# Designing a minibinder for N,N'-diacetyllegionaminic acid synthase

The target is bacterial N,N'-diacetyllegionaminic acid synthase.

Target sequence: MGSNRKINGIKPRGSSMTCFIIAEAGVNHNGDLQLAKELVYAAKESGADAVKFQTFKADTLVNKTVEKAEYQKNNAPESSTQYEMLKALELSEEDHYLLSELANSLGIEFMSTGFDEQSIDFLISLGVKRLKIPSGEITNVPYLQHCASKKLPLIISTGMCDLQEVRVAIDTVKPYYGNSLSDYLVLLHCTSNYPASYQDVNLKAMQTLADEFQLPVGYSDHTLGILVPTLAVGMGACVIEKHFTMDKSLPGPDHLASMDPEEMKNLVQSIRDAETVLGSGEKKPSDNELPIRALVRRSITLRRDLVKGAQISKEDLILLRPGTGIAPSEISNIVGSRLSMNLSAGTTLLWEHIEA

Starting binder sequence: MFFKRLEEGIGENTEFFAEIYEKYPEFKDDLKRLYKVLASLPPEERPKKFREALRELYSKVLSPEELEAFEGLQDLVQAMRD

A model of the two together, with the target as the first chain:
Amino acid sequence: MGSNRKINGIKPRGSSMTCFIIAEAGVNHNGDLQLAKELVYAAKESGADAVKFQTFKADTLVNKTVEKAEYQKNNAPESSTQYEMLKALELSEEDHYLLSELANSLGIEFMSTGFDEQSIDFLISLGVKRLKIPSGEITNVPYLQHCASKKLPLIISTGMCDLQEVRVAIDTVKPYYGNSLSDYLVLLHCTSNYPASYQDVNLKAMQTLADEFQLPVGYSDHTLGILVPTLAVGMGACVIEKHFTMDKSLPGPDHLASMDPEEMKNLVQSIRDAETVLGSGEKKPSDNELPIRALVRRSITLRRDLVKGAQISKEDLILLRPGTGIAPSEISNIVGSRLSMNLSAGTTLLWEHIEA
Amino acid sequence: MFFKRLEEGIGENTEFFAEIYEKYPEFKDDLKRLYKVLASLPPEERPKKFREALRELYSKVLSPEELEAFEGLQDLVQAMRD
């Protein structure tokens, strides 16, 4: 880790990896550009590294014919209300330019998940720095090939997958990156339930992905609260993705399962605190411990008065605080030695007191 | 400013969601109370209770057909956000 190597375009700093935090606004803009702009501002204020949206056309995402058949089976009206709700959540190309420009001006990265090849081409033209591949597209080989052909850093979510499905996805993109794959690809462990229960999280699967594929890993969190994503960072996650809204009480499909701005700020702080707590891993005393160490350690000390030249016996010694003198580990080197001067009981022995 | 703007309306692309506030003025307050209850539950109980409680809340403003469509949208949109 001492090289200038980047991981997913993120340069490591010092001895610790700084976790890349994605505020996933998704469709929580409710189709409203002004609300989307507020999400960008709030994501920056929270301390997230990126704000992410979704780029799709409802017409190319869902099969309207299948939707109508399902409504007919349930005696539902012949309404396309689900399609209309989804279409209302699209962001226009003009919206993307405005949001990307805003994010750049604020110093937060603009990201968006593109759900087809045309959307990916548009995001490339917009100048995105990386591509996010959602769990639902992980078996979409042509889409994966298209994304990888752009040669950008990739983040692939692995929800609903077993190892073999992940391996197929990795094998699909690997030819485009060659031996540099680990510089470009991050895998996210996630549990595709909203919210996810703790018993379904299985954070150890994130470590299994890292061990199996020798790739950087992260975590896309769908639990409530900050515990699980903070723990994931402690277990080696270099990317955290978390659903984000301006207000949990807005109408819409995912607001209640998302963090509001205050919660996101707290999550970011918890992650940064976790990075600090993890430290370098070097086992040594802290600077703040050194005064206490000297105070509470013991020194070889005279139990009684002894004169110059006296041979020191074990019975002449006692181990007392503070640890400012000869350490107790030297006691076998002191017993049998002679004093270089007259010393009184209670004297902390120093090497200058011992004849050479 | 954010809440005031939402109360004044949402652009044409969000007309359906804006109508929820008109049909159900207490929606926001009830949803806030619902979240407090859900967040206080043991984590293992939250997924089922979350879904059941949201269905009951939206049933006060959505027809049965609209409720089914909305739940389908939730499934679709949440899967997109991984």

None of these binders has been made or tested, so every structure and binding effect here is a prediction.

## The binder's C-terminal helix and tail

Is L54V/L73R predicted to be good or bad for binding? Very bad, compared with its parent, the best design so far. In the parent, binder Leu54 rests on target Leu256, while binder Leu73 sits among target Met85, Leu86, Leu89 and Pro253. The mutant has no reliable docked position. Burying a charge in that oily patch is a plausible cause, although shortening residue 54 may also matter.

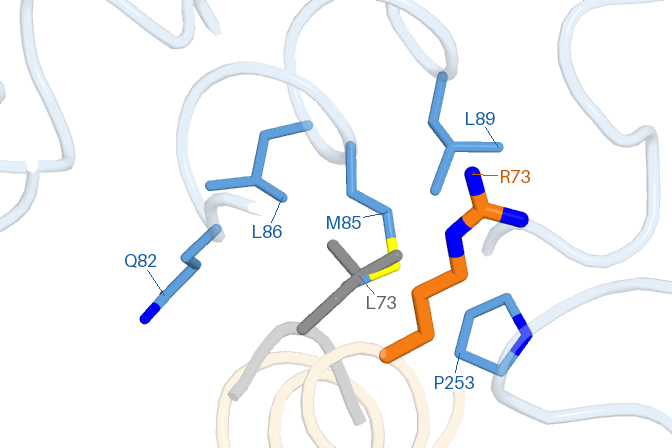
L73R near target Met85, Leu86, Leu89 and Pro253, with the old side chain gray, the new one orange and target residues blue. Throughout, dashed lines are the polar contacts of just the one model drawn; only those that persist from model to model count as bonds in the text.

Can the V77Y/R81V mutant out-bind the parent in the prediction? No, it falls short. Binder Tyr77 keeps valine's contact with target Val27 and hydrogen-bonds to Asp254, but leaves Pro253. In the tail, binder Val81 cannot make arginine's salt bridges to target Glu24 and Asp254. Removing a polar partner for these acids probably costs something, though the edits are not separated.

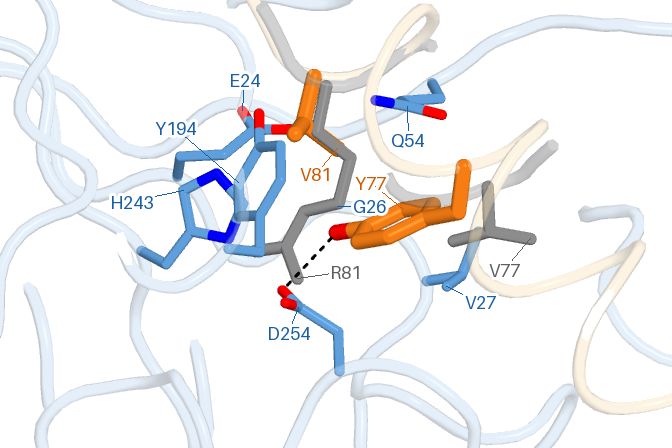
V77Y/R81V with target Glu24, Val27, His243 and Asp254.

## The rim of the interface

Is the N13D/E66K mutant predicted to bind more strongly? No, it appears comparable. Binder Asn13, in a loop, touches target Gly31, whereas Asp13 finds no lasting partner. Binder residue 66 only grazes target Met85 as either glutamate or lysine. Such peripheral positions seem to tolerate changes in charge.

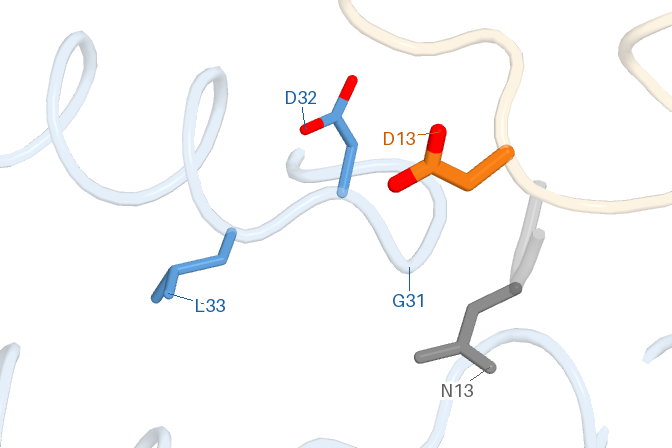
N13D near target Gly31, Asp32 and Leu33, with the old binder overlaid on the new pose.

## The third helix and the two ends

What about F50Y/D82G: good or bad for predicted binding? Good, and this mutant becomes the parent. In the binder's third helix, Tyr50 keeps phenylalanine's contacts with target Pro195 and Leu256 and adds Tyr194. At the binder's tip, Gly82 gives up aspartate's hydrogen bonds to target Ser135, Ser192, Tyr194 and His222, yet keeps the backbone bonds to Lys132 and Ser157.

Those lost bonds may not have repaid the cost of stripping water from a charged side chain. The gain could equally come from Tyr50.

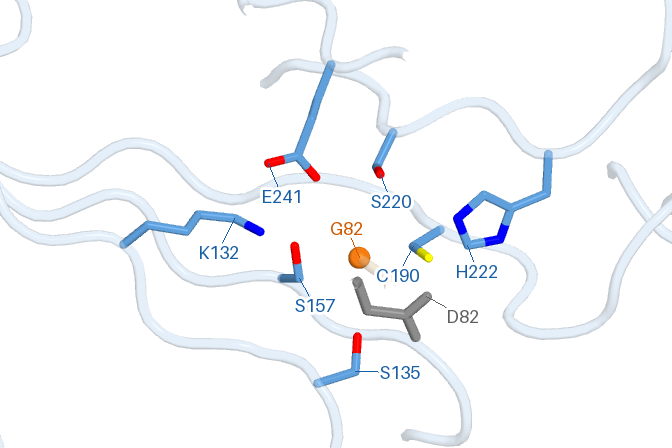
D82G among target Lys132, Ser135, Ser157 and His222.

Can F2V/L54I out-bind this new parent? No, the prediction is a tie. Binder Phe2 lies against target Leu35, while Val2 merely brushes Glu38 and Met246. Binder Ile10 picks up the Leu35 contact, perhaps compensating. Binder Ile54 meets target Leu256 as leucine does, fitting an exchange of similarly sized hydrophobic residues.

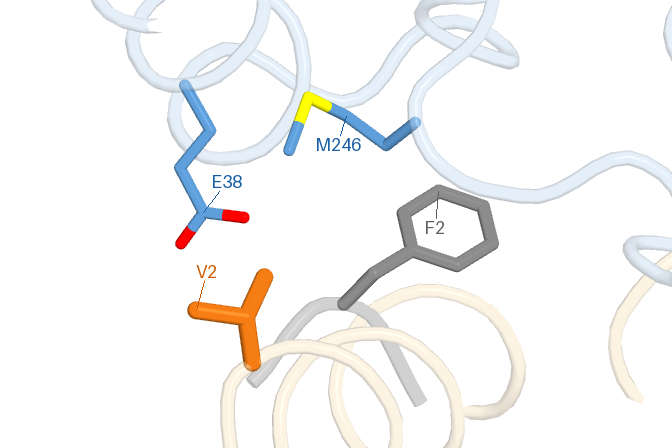
F2V near target Glu38 and Met246, with the old binder overlaid on the new pose.

Is the R81H mutant predicted to bind more strongly? No, it appears about the same. In this parent, binder Arg81 forms a salt bridge with target Asp254 and hydrogen bonds with His243 and the Ala257 backbone. His81 instead hydrogen-bonds to target Glu24, Gln54 and Asp254. Together with the earlier valine mutant, this suggests that the pocket needs a polar partner more than arginine specifically.

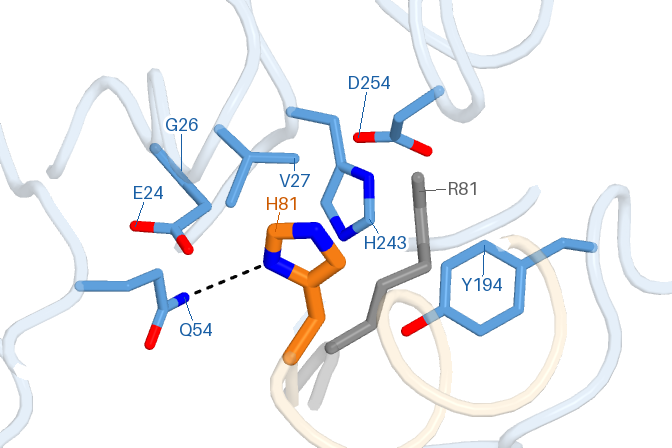
R81H with target Glu24, Gln54, His243 and Asp254.

## Along the target loop from Asp247 to Ala257

Does the prediction make L31R/F70L good or bad for binding? Very bad. Binder Leu31, in the second helix, normally covers target Ser249 and Leu256, and binder Phe70, in the last helix, spans Met85, Gly252 and Pro253. The mutant no longer docks convincingly. A charge against Leu256, the loss of the broad ring, or both could be responsible.

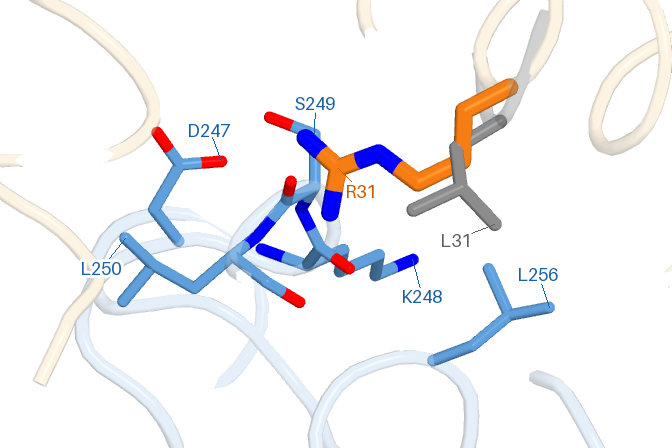
L31R near target Ser249, Leu250 and Leu256, with the mutant overlaid on the earlier design's pose.

Is F70Y expected to out-bind the parent? No, it ties. Binder Tyr70 preserves the ring's contacts with target Met85, Gly252 and Pro253, and adds a hydrogen bond to the Gly252 backbone. That bond may simply replace one with water, leaving the ring to do the useful work.

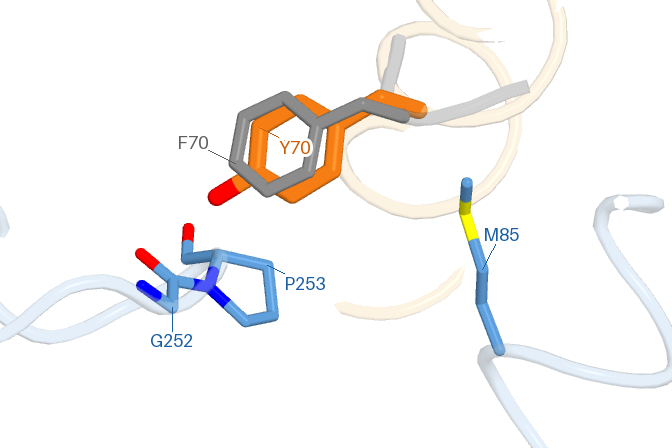
F70Y against target Met85, Gly252 and Pro253.

Is the L31M mutant predicted to bind more strongly? Yes, it appears to, and it becomes the parent. Binder Met31 touches target Ser249 and Leu256, just as leucine does. Meanwhile, hydrogen bonds from binder Tyr21 to the target's Ser249 backbone and from binder Tyr35 to target Lys248 disappear. The contacts do not explain the gain, but flexible, uncharged methionine may fit the loop more comfortably.

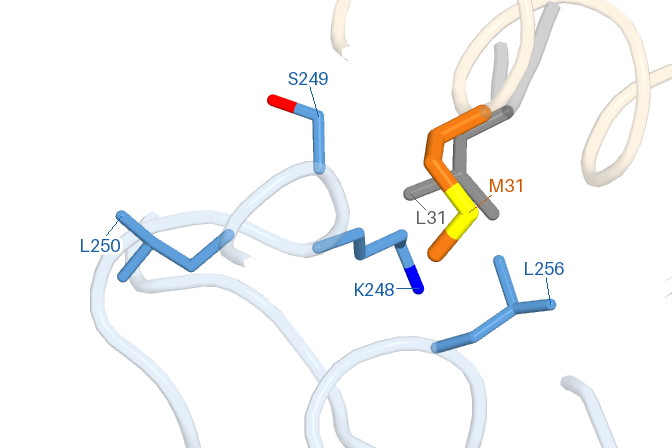
L31M beside target Lys248, Ser249, Leu250 and Leu256.

## Along the binder's third helix

Is R55I good or bad for computed binding? Bad. Neither arginine nor isoleucine at binder position 55 holds a steady contact with the target. Elsewhere, binder Arg46 loses target Pro195, while binder Tyr35 and Pro47 regain contacts with target Lys248 and Ser197, respectively. These shifts offer no clear explanation, so the effect may be indirect, through the helix itself.

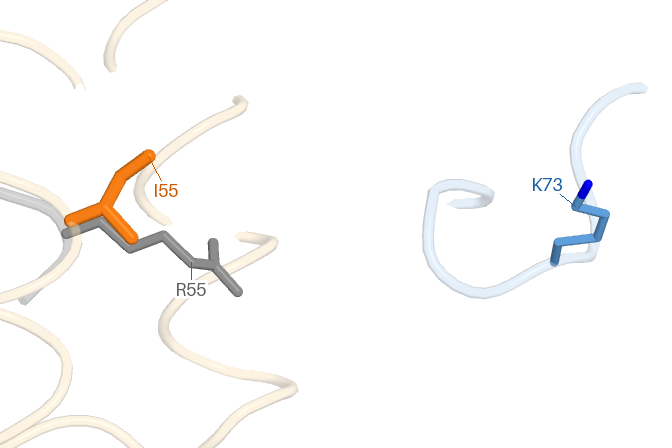
R55I with target Lys73.

Can P43V/R46K beat the parent's predicted binding? No, it falls far short. Binder Val43 still meets target Tyr198 as proline does. Binder Lys46 retains target Leu224 but loses arginine's contact with Pro195, and binder Tyr35 and Tyr50 come away from target Leu224 and Tyr194, respectively. Proline's rigidity or arginine's broad, flat end may help seat this helix, so keeping the charge is no guarantee of keeping the fit.

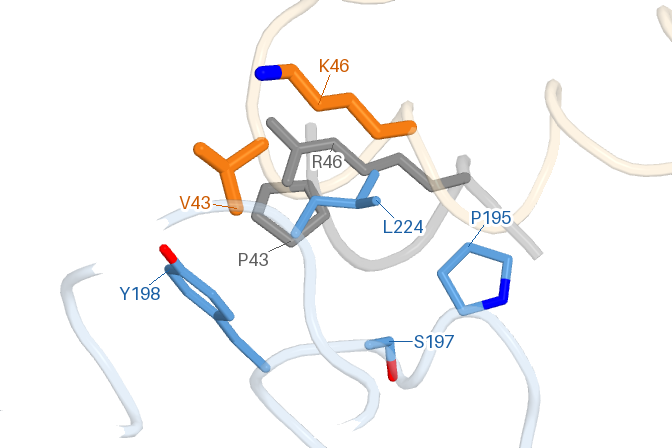
P43V/R46K with target Pro195, Ser197, Tyr198 and Leu224.

## The binder's N-terminal loop

Is the F17Y/A18P mutant predicted to bind more strongly? Yes, it appears to, and both edits are carried forward. Binder Phe17 lies against target Leu89 and the stretch from Pro251 to Pro253, yet Tyr17 has no steady partner. Binder Pro18 reaches target Pro251, where alanine has no lasting contact.

The binder's N-terminus also engages: Met1 meets target Met85, Phe2 meets Pro251, and the Phe3 backbone hydrogen-bonds to Asn30. Proline restricts the backbone and may encourage this rearrangement, though neither edit is tried alone.

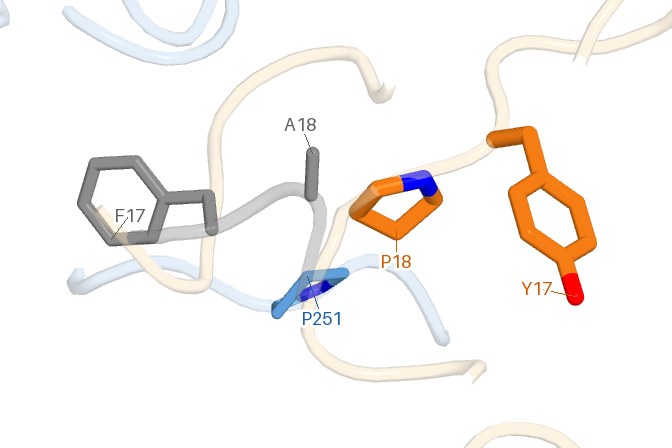
F17Y/A18P near target Pro251, with the old binder overlaid on the new pose.

## Around target Pro253 and Leu256

Is M31P/V77I expected to be good or bad for binding? Very bad. Binder Pro31 loses methionine's contacts with target Ser249 and Leu256. Binder Ile77 keeps target Val27 and Pro253 but drops Asp254, and the newly gained N-terminal contacts vanish. Proline lacks the backbone NH that a helix relies on, making it the likelier culprit, although the extra bulk of Ile77 could contribute.

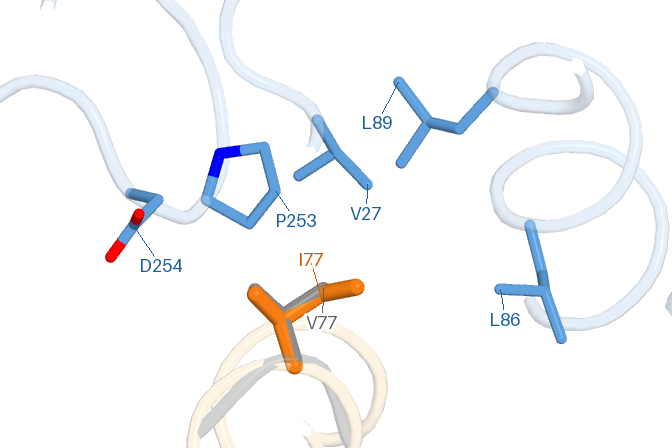
V77I among target Val27, Leu86, Leu89, Pro253 and Asp254.

Can Q78R out-bind the parent in the prediction? No, it falls short. Binder Gln78, late in the last helix, hydrogen-bonds to the target's Ser192 backbone and leans on Asn193. Arg78 holds neither contact, and binder Lys4 loses its bond to the target's Gly31 backbone. The shorter, neutral amide seems better matched to this spot.

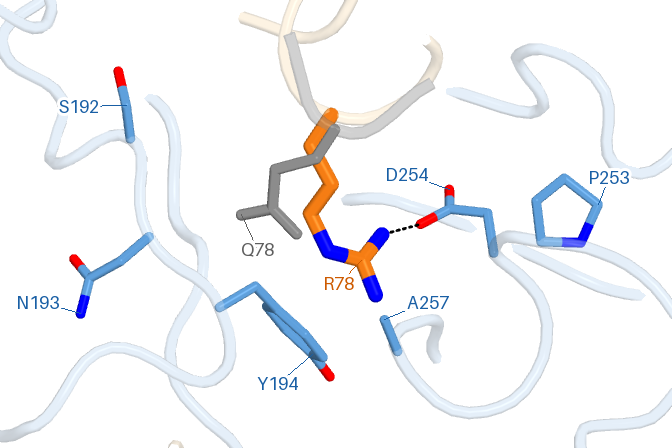
Q78R near target Ser192, Asn193, Tyr194 and Asp254.

Is the L54W/F70R mutant predicted to bind more strongly? No, it appears to bind far more weakly. Binder Trp54 leaves target Leu256 and only skims Gly252. Binder Arg70 keeps target Met85 but loses the ring's contacts with Gly252 and Pro253. The binder's first three residues lose contacts too, while its Ile10 and Phe16 find new ones. Tryptophan may be too bulky here, and arginine a poor replacement for an aromatic face.

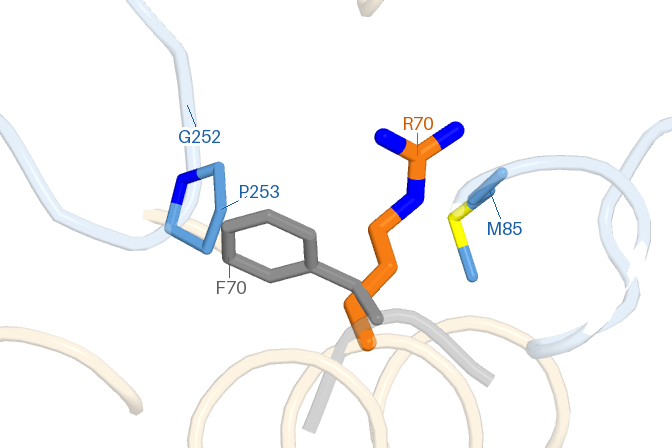
F70R with target Met85, Gly252 and Pro253.

## What this target wants from a binder

The best design overall carries F17Y/A18P/L31M/F50Y/D82G. It is predicted to bind far better than the start, with a confidently modelled interface.

Final binder sequence: MFFKRLEEGIGENTEFYPEIYEKYPEFKDDMKRLYKVLASLPPEERPKKYREALRELYSKVLSPEELEAFEGLQDLVQAMRG

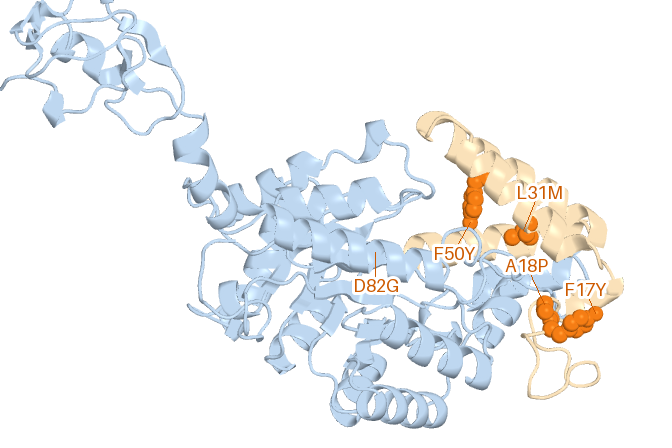
The final complex, with the target pale blue, the binder pale orange and side chains that differ from the start as orange spheres.

The predictions favor hydrophobic cover for the target loop containing Pro251, Pro253 and Leu256, and for the helix bearing Met85, Leu86 and Leu89. On the binder, that means methionine at 31, leucine or isoleucine at 54, an aromatic ring at 70, leucine at 73 and compact valine at 77. Pro43, Arg46 and Tyr50 meet the target's surface from Tyr194 to Tyr198, and the Tyr17/Pro18 pair accompanies a well-engaged N-terminus.

Toward the binder's tail, they favor Gln78 and a hydrogen-bonding residue at 81, either arginine or histidine. Gly82, introduced together with Tyr50, makes its bonds through the backbone alone.

They argue against charges on the hydrophobic patches, proline within the second helix, and large size changes at 54 or 77, although all of those warnings come from paired edits. They also favor leaving binder Arg55 in place, despite its lack of a steady target partner.